# Substitutions in a minibinder against a DUF3168 domain-containing protein

The starting design was a helical minibinder of 75 residues, modelled against a DUF3168 domain-containing protein from Alphaproteobacteria. All structures and binding effects described here were computed, and none was measured.

Target: MELEVQKALRARLIGQSAVSELVPAAHILDTNQRPTPKPSIILGESQSVDEGTSIHRTRTRIFHTLHIWAREASLERAKAIGGAVRAAIATGRLELPQGLHCADLLVTSQRYMRDPDGEHSHGVLTVEILVTEARP

Starting design: SEEARRKARLYLEALMAAGDAFPADTYLFMLSLYMRESEELRRFIVDYLREHLPSASPVVARAIRRFLRRRGIPS

Computed backbone of the complex, before any changes:
């Protein structure tokens, strides 16, 4: 479930020109890769919370972190990228493999800070995804 | 590299001075990227975290313990 959601999130970001014009697809990385490029969007940690109350469906809420990293001391570029990401998430539900349905999708948190090196800035976004799955 | 080690130390020092979970988790995220650069740099970062964990504030200590636990590193 979480892996399929992460893949779908990456595909959404790559597929939106507002994002890809600011951050090339090769710079949109998962947590298992070293970020070399600037700027980058890195798919961070996720947490799943079971919300199943239906006997016919499971409900799982996923909190997925995205990290924006930019070579710029000011927060302007990181905020521009964050805005593009929020817009990309807002275009619609994620397309998930058969058996999984994206019931809700939104950015619920955006925070920005300067890195301690005085040369980079950081944005952290939280995306909430509600996923439903048919129970046997 | 010497430059990578110097930058990692900046994040380690900023981490220990962090006032809440957001900057602490952000600095640890960046340190995880430096840890993948070399085994030498990984060892430097891990040794630093272990050494300073007992003197860390409660919020920083919780962030470090979670970070190490996710990586299977005893603390």
């Amino acid at each position: 479930m979480e892996l399929e959601v992460q893949k779908a999130l990456r595909a959404r970001l790559i597929g939106q020109s507002a994002v890809s014009e600011l951050v090339p697809a090769a710079h949109i990385l998962d947590t298992n890769q070293r970020p070399t490029p600037k700027p980058s969007i890195i798919l961070g940690e996720s947490q799943s919370v079971d919300e199943g109350t239906s006997i016919h469906r499971t409900r799982t809420r996923i909190f997925h972190t995205l990290h924006i990293w930019a070579r710029e001391a000011s927060l302007e570029r990181a905020k521009a990228i964050g805005g593009a990401v929020r817009a990309a998430i807002a275009t619609g539900r994620l397309e998930l493999p058969q058996g999984l349905h994206c019931a809700d999708l939104l950015v619920t948190s955006q925070r920005y800070m300067r890195d301690p090196d005085g040369e980079h800035s950081h944005g952290v976004l939280t995306v909430e995804i509600l996923v439903t799955e048919a129970r046997p | 590299s010497e430059e990578a080690r110097r930058k990692a130390r900046l994040y380690l020092e900023a981490l220990m001075a962090a006032g809440d979970a957001f900057p602490a988790d952000t600095y640890l995220f960046m340190l995880s990227l430096y840890m993948r650069e070399s085994e030498e740099l990984r060892r430097f970062i891990v040794d630093y975290l272990r050494e300073h964990l007992p003197s860390a504030s409660p919020v920083v200590a919780r962030a470090i313990r979670r970070f190490l636990r996710r990586r299977g590193i005893p603390s």

The binder's second helix lay across the target's strands, placing F22, P23, T26, Y27, F29 and M30 on a surface formed by I42, H67, W69, R111, M113, H122 and V124. Its first helix met the target loop around P116, where binder Y11 hydrogen-bonded to D115. Binder R36 and E37 reached the loop carrying T31 and R34, and binder R70 paired with target E45.

## F29S

Binder F29, in the second helix, packed against target I42, H67 and H122. With serine in its place, predicted binding dropped. The variant had no reliable pose, probably because so small a side chain could not cover the same surface.

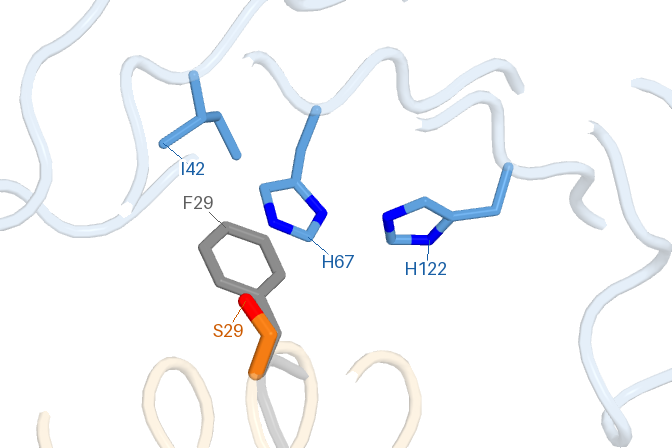
F29S, overlaid on the earlier pose, near target I42, H67 and H122, with the old side chain gray, the new one orange and target residues blue. Only one of the repeated predictions is pictured each time, with dashes for its possible hydrogen bonds; some don't hold up in repeat predictions, and the text doesn't count them.

## D20E

Binder D20, in a loop, only grazed target R111. Carrying glutamate, the binder was predicted to bind better than the starting design, and D20E was kept. E20 formed a salt bridge with R111, its extra methylene apparently bringing the charge within reach.

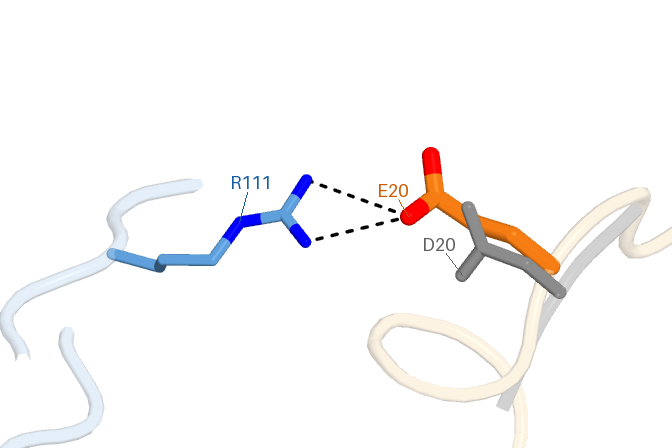
D20E beside target R111.

## F22I

Binder F22, in the second helix, rested on target R111, M113 and V124. The isoleucine variant was modelled as a much looser binder than the best design so far. Its placement was uncertain, suggesting that a branched side chain could not replace the flat ring.

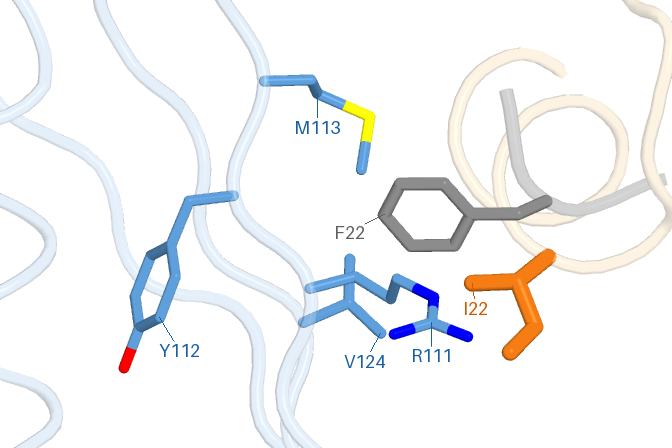
F22I with target R111, Y112, M113 and V124.

## F29L

Leucine next replaced binder F29 over target I42, H67 and H122. This appeared to leave predicted affinity far lower. No dependable pose emerged, so hydrophobic character alone seemed insufficient here.

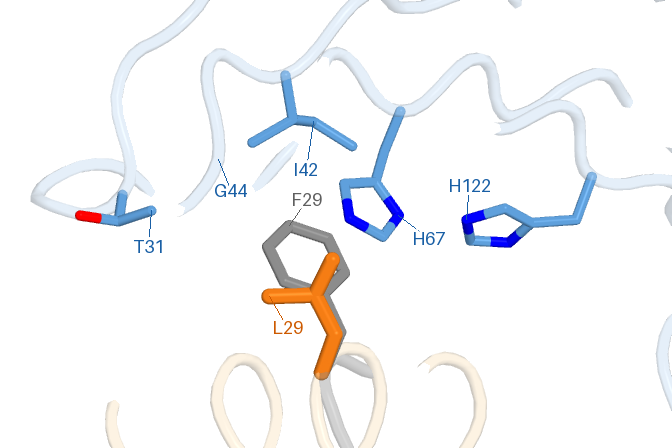
F29L, overlaid on the earlier pose, near target T31, I42, G44, H67 and H122.

## K7M

Binder K7, in the first helix, formed salt bridges with target D117 and E119. Given methionine, computed binding rose, and K7M was retained. M7 still packed on D117, while binder L10 gained contact with target P116 and binder L33 with target T31. Improved packing may have outweighed the exposed charge pairs, which often contribute little in water.

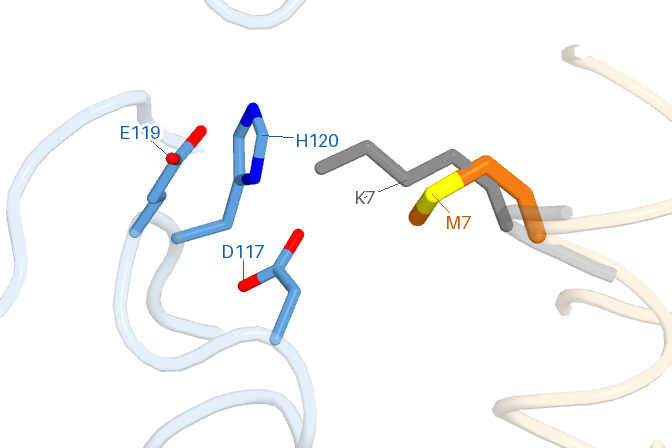
K7M with target D117, E119 and H120.

## E20Q

Glutamine replaced binder E20, the salt-bridge partner of target R111. The variant was predicted to bind worse than the best design so far. Q20 made no lasting target contact, although binder Y34 now touched target R34. Since glutamine nearly matches glutamate in shape, the charge probably mattered.

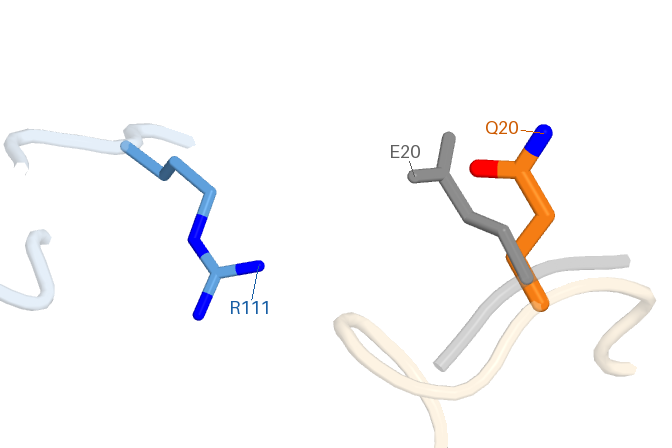
E20Q beside target R111.

## E20R

Arginine then replaced binder E20 opposite target R111. The result was a far looser binder in the prediction, with no trustworthy pose. Repulsion between the arginines would fit the series, in which glutamate outperformed shorter, neutral and positive alternatives.

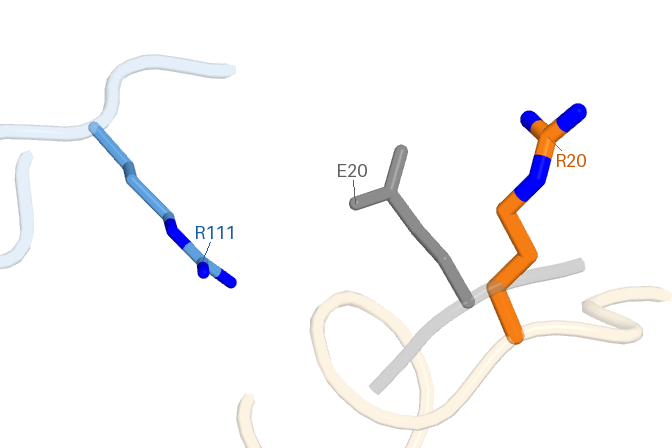
E20R beside target R111.

## Y34W

Binder Y34, in the second helix, had no persistent contact with the target. Tryptophan left expected affinity higher, and Y34W was carried forward. W34 packed on target W69, presumably because its larger ring system reached farther. Binder M30 gained target P35 and binder L33 gained I42, while binder F22 and P23 lost Y112 and M113, respectively.

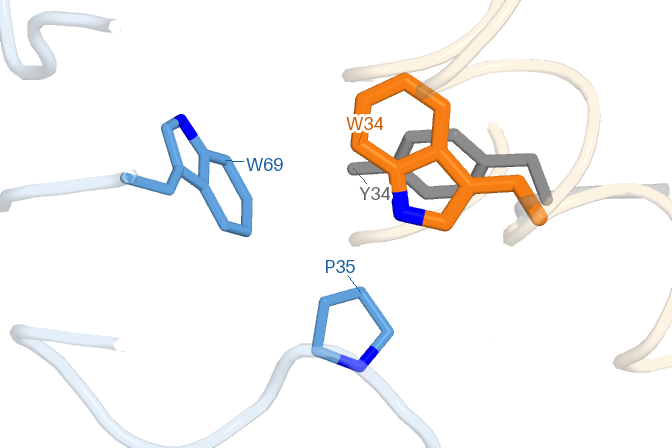
Y34W with target P35 and W69.

## F22S

Serine replaced binder F22 against target R111, M113 and V124. Predicted binding fell sharply. S22 touched and hydrogen-bonded to R111 but reached neither M113 nor V124. The binder also lost E20's salt bridge and M30's contact with target P35. One hydrogen bond was apparently poor compensation for the ring.

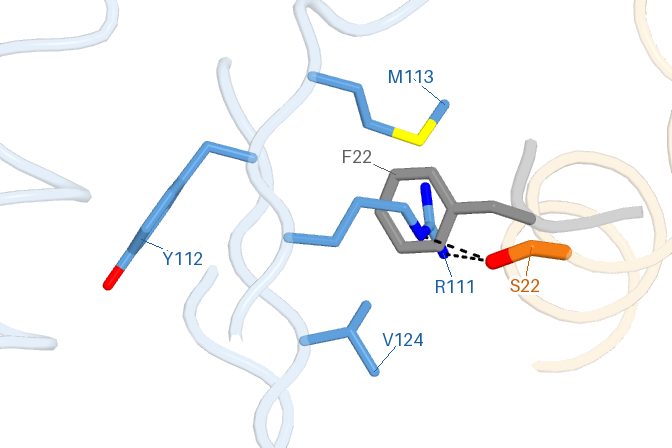
F22S with target R111, Y112, M113 and V124.

## F22Y and T26Y

Tyrosines replaced both binder F22, on target R111, M113 and V124, and binder T26, a helical turn away on M113 and H122. Carrying both, the binder was computed to bind much worse than the best design so far. It could not be placed with confidence. Crowding was plausible, but neither substitution could be blamed alone.

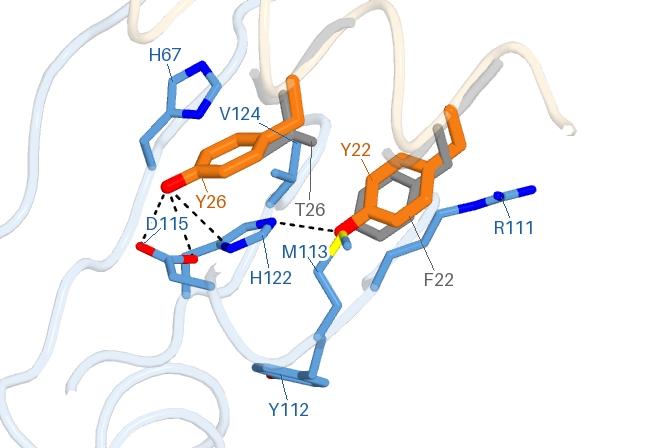
F22Y and T26Y with target H67, R111, Y112, M113, D115, H122 and V124.

## E37Q

Binder E37, late in the second helix, only brushed target R34 at this stage. The glutamine variant was modelled as a much looser binder. Q37 made faint contacts with target Q33, R34 and P35. These did not explain so large an effect, though lost attraction to R34 may have contributed.

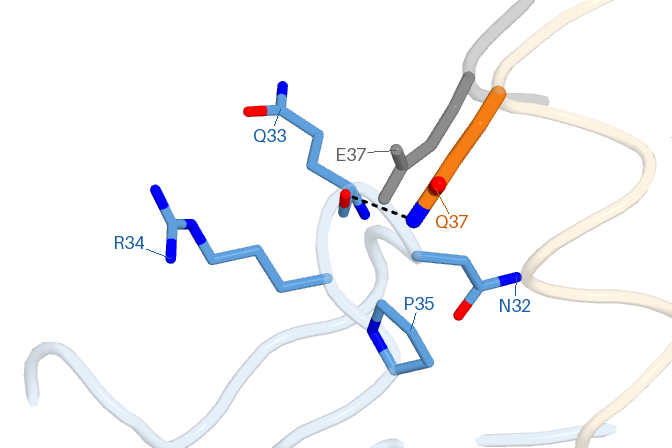
E37Q with target N32, Q33, R34 and P35.

## E37S

Serine was also tried in place of binder E37, at the fringe of target R34. It left predicted affinity far lower and the pose unresolved. Both replacements removed the negative charge, suggesting that it mattered more than the light contact implied.

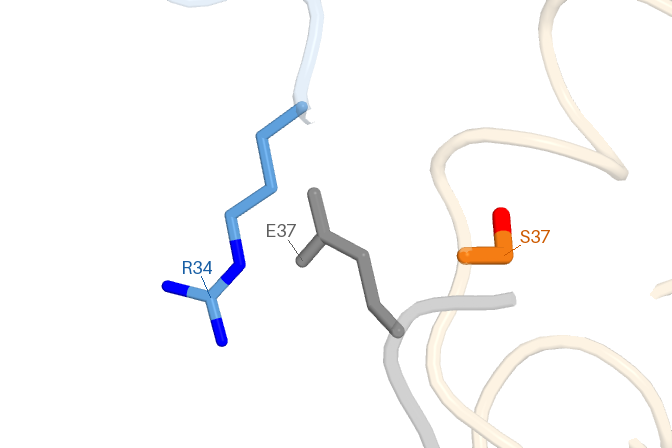
E37S, overlaid on the earlier pose, near target R34.

## M30Q

Binder M30, midway along the second helix, packed against target P35, W69 and H122. Given glutamine, computed binding dropped steeply. Q30 kept W69 and H122 but not P35. Binder L33 lost target P35 and I42, and binder W34 lost W69. A polar amide probably suited this largely nonpolar cluster poorly.

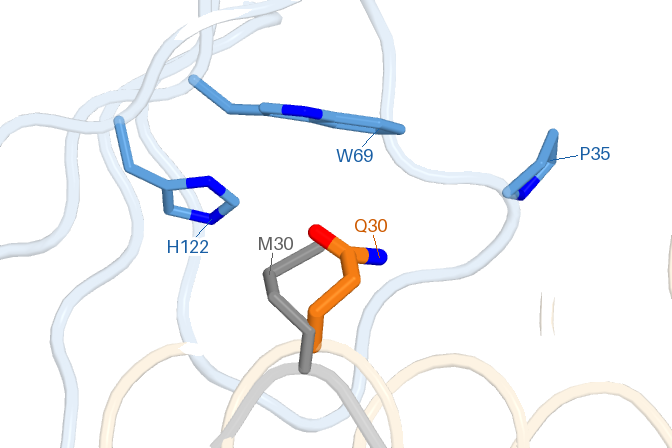
M30Q with target P35, W69 and H122.

## A14V

Binder A14, in the first helix, sat against target P116. With valine, the binder was predicted to bind far worse than the best design so far. No convincing pose was found. Valine may have been too bulky for this close approach, and it also favors helices less than alanine does.

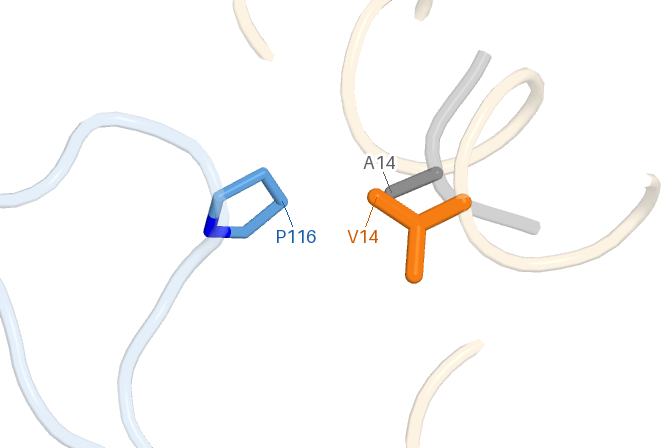
A14V beside target P116.

## F29Y and R36V

Binder F29 now packed on target T31, I42, G44 and H67, while binder R36 hydrogen-bonded to N32 and the backbone of T31. Replacing them with tyrosine and valine gave a much looser binder in the model. Y29 retained only H67, and V36 merely skimmed target N32 and R34. Nearby packing rearranged, with binder M30 and L33 both losing target P35. Either the added hydroxyl or the missing hydrogen bonds could have been responsible.

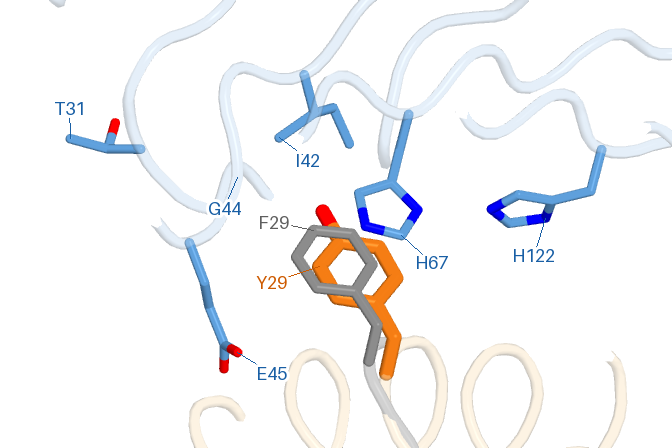
F29Y with target T31, I42, G44, E45, H67 and H122.

## F29L on the updated design

Leucine was tried again at binder F29, whose ring covered target T31, I42, G44 and H67. It left expected affinity far below that of the best design so far. The binder shifted, L29 scarcely reached H67, and binder R36 lost its hydrogen bond to the T31 backbone. The phenyl ring seemed to help hold the helix in position.

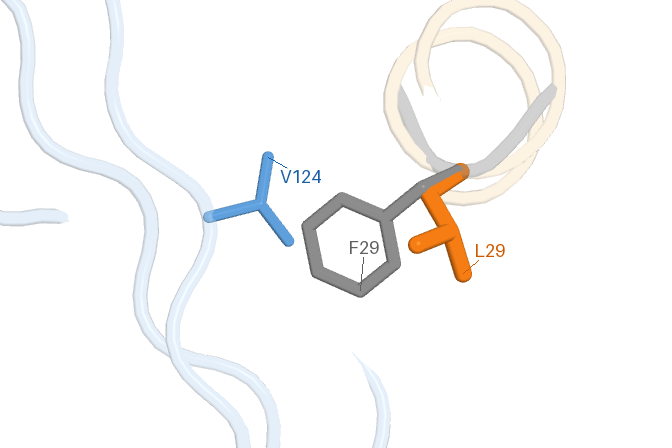
F29L near target V124, with the old binder overlaid on the variant's pose.

## T26V and R50Q

Binder T26 lay on target M113 and H122, whereas binder R50, in the third helix, had no regular target contact. With valine and glutamine at these positions, predicted binding rose, and both were kept. V26 held the same partners, Q50 stayed out of contact, and binder P23 regained target M113. Exchanging a hydroxyl for a methyl at similar size plausibly suited this surface, but the two substitutions were not tested separately.

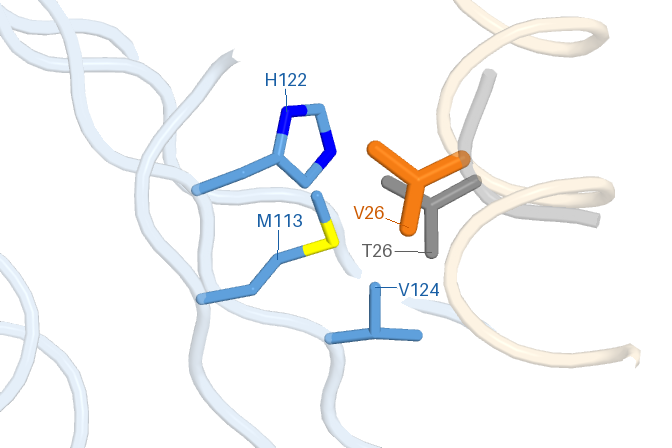
T26V with target M113, H122 and V124.

## L33F and R70E

Binder L33 packed on target T31, P35 and I42, and binder R70, in the fourth helix, formed a salt bridge with target E45. Carrying phenylalanine and glutamate, the variant was predicted to bind about as well as the best design so far, and was not adopted. F33 lost I42, E70 put a like charge near E45, and binder F29, M30 and W34 each lost packing. Renewed contact between binder M7 and target D117 did not clearly explain the level outcome.

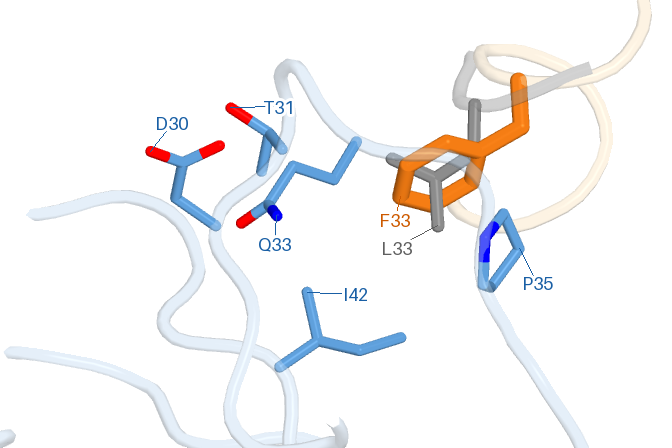
L33F with target D30, T31, Q33, P35 and I42.

## The resulting design

The best design overall combined K7M, D20E, T26V, Y34W and R50Q. It had a confidently modelled interface and was predicted to bind far better than the starting design.

Final design: SEEARRMARLYLEALMAAGEAFPADVYLFMLSLWMRESEELRRFIVDYLQEHLPSASPVVARAIRRFLRRRGIPS

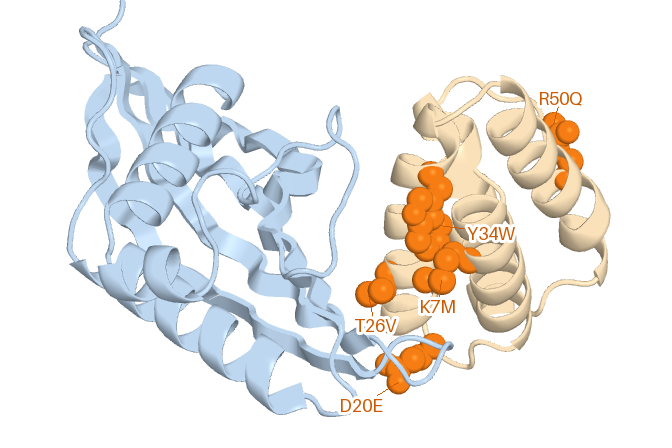
The final complex, with the target pale blue, the binder pale orange and side chains that differ from the start shown as orange spheres.

## What the target wants from a binder

The predictions favored a nonpolar face on the binder's second helix: phenylalanine at 22 over target R111, M113 and V124, phenylalanine at 29 over I42 and H67, methionine at 30 against P35 and W69, and tryptophan at 34 on W69. Valine at 26 fitted, although its own contribution was not isolated. In the first helix, they favored a small alanine at 14 against target P116 and methionine over lysine at 7.

Around this core, they favored glutamates at binder positions 20 and 37, paired in the final model with target R111 and R34. Binder Y11 and R36 supplied hydrogen bonds and R70 and R71 paired with target E45, but none of these four was tested alone.

The predictions disfavored replacing either phenylalanine with a smaller or aliphatic residue, making 30 polar, enlarging 14, or removing either glutamate's charge. A positive charge facing target R111 was especially unfavorable.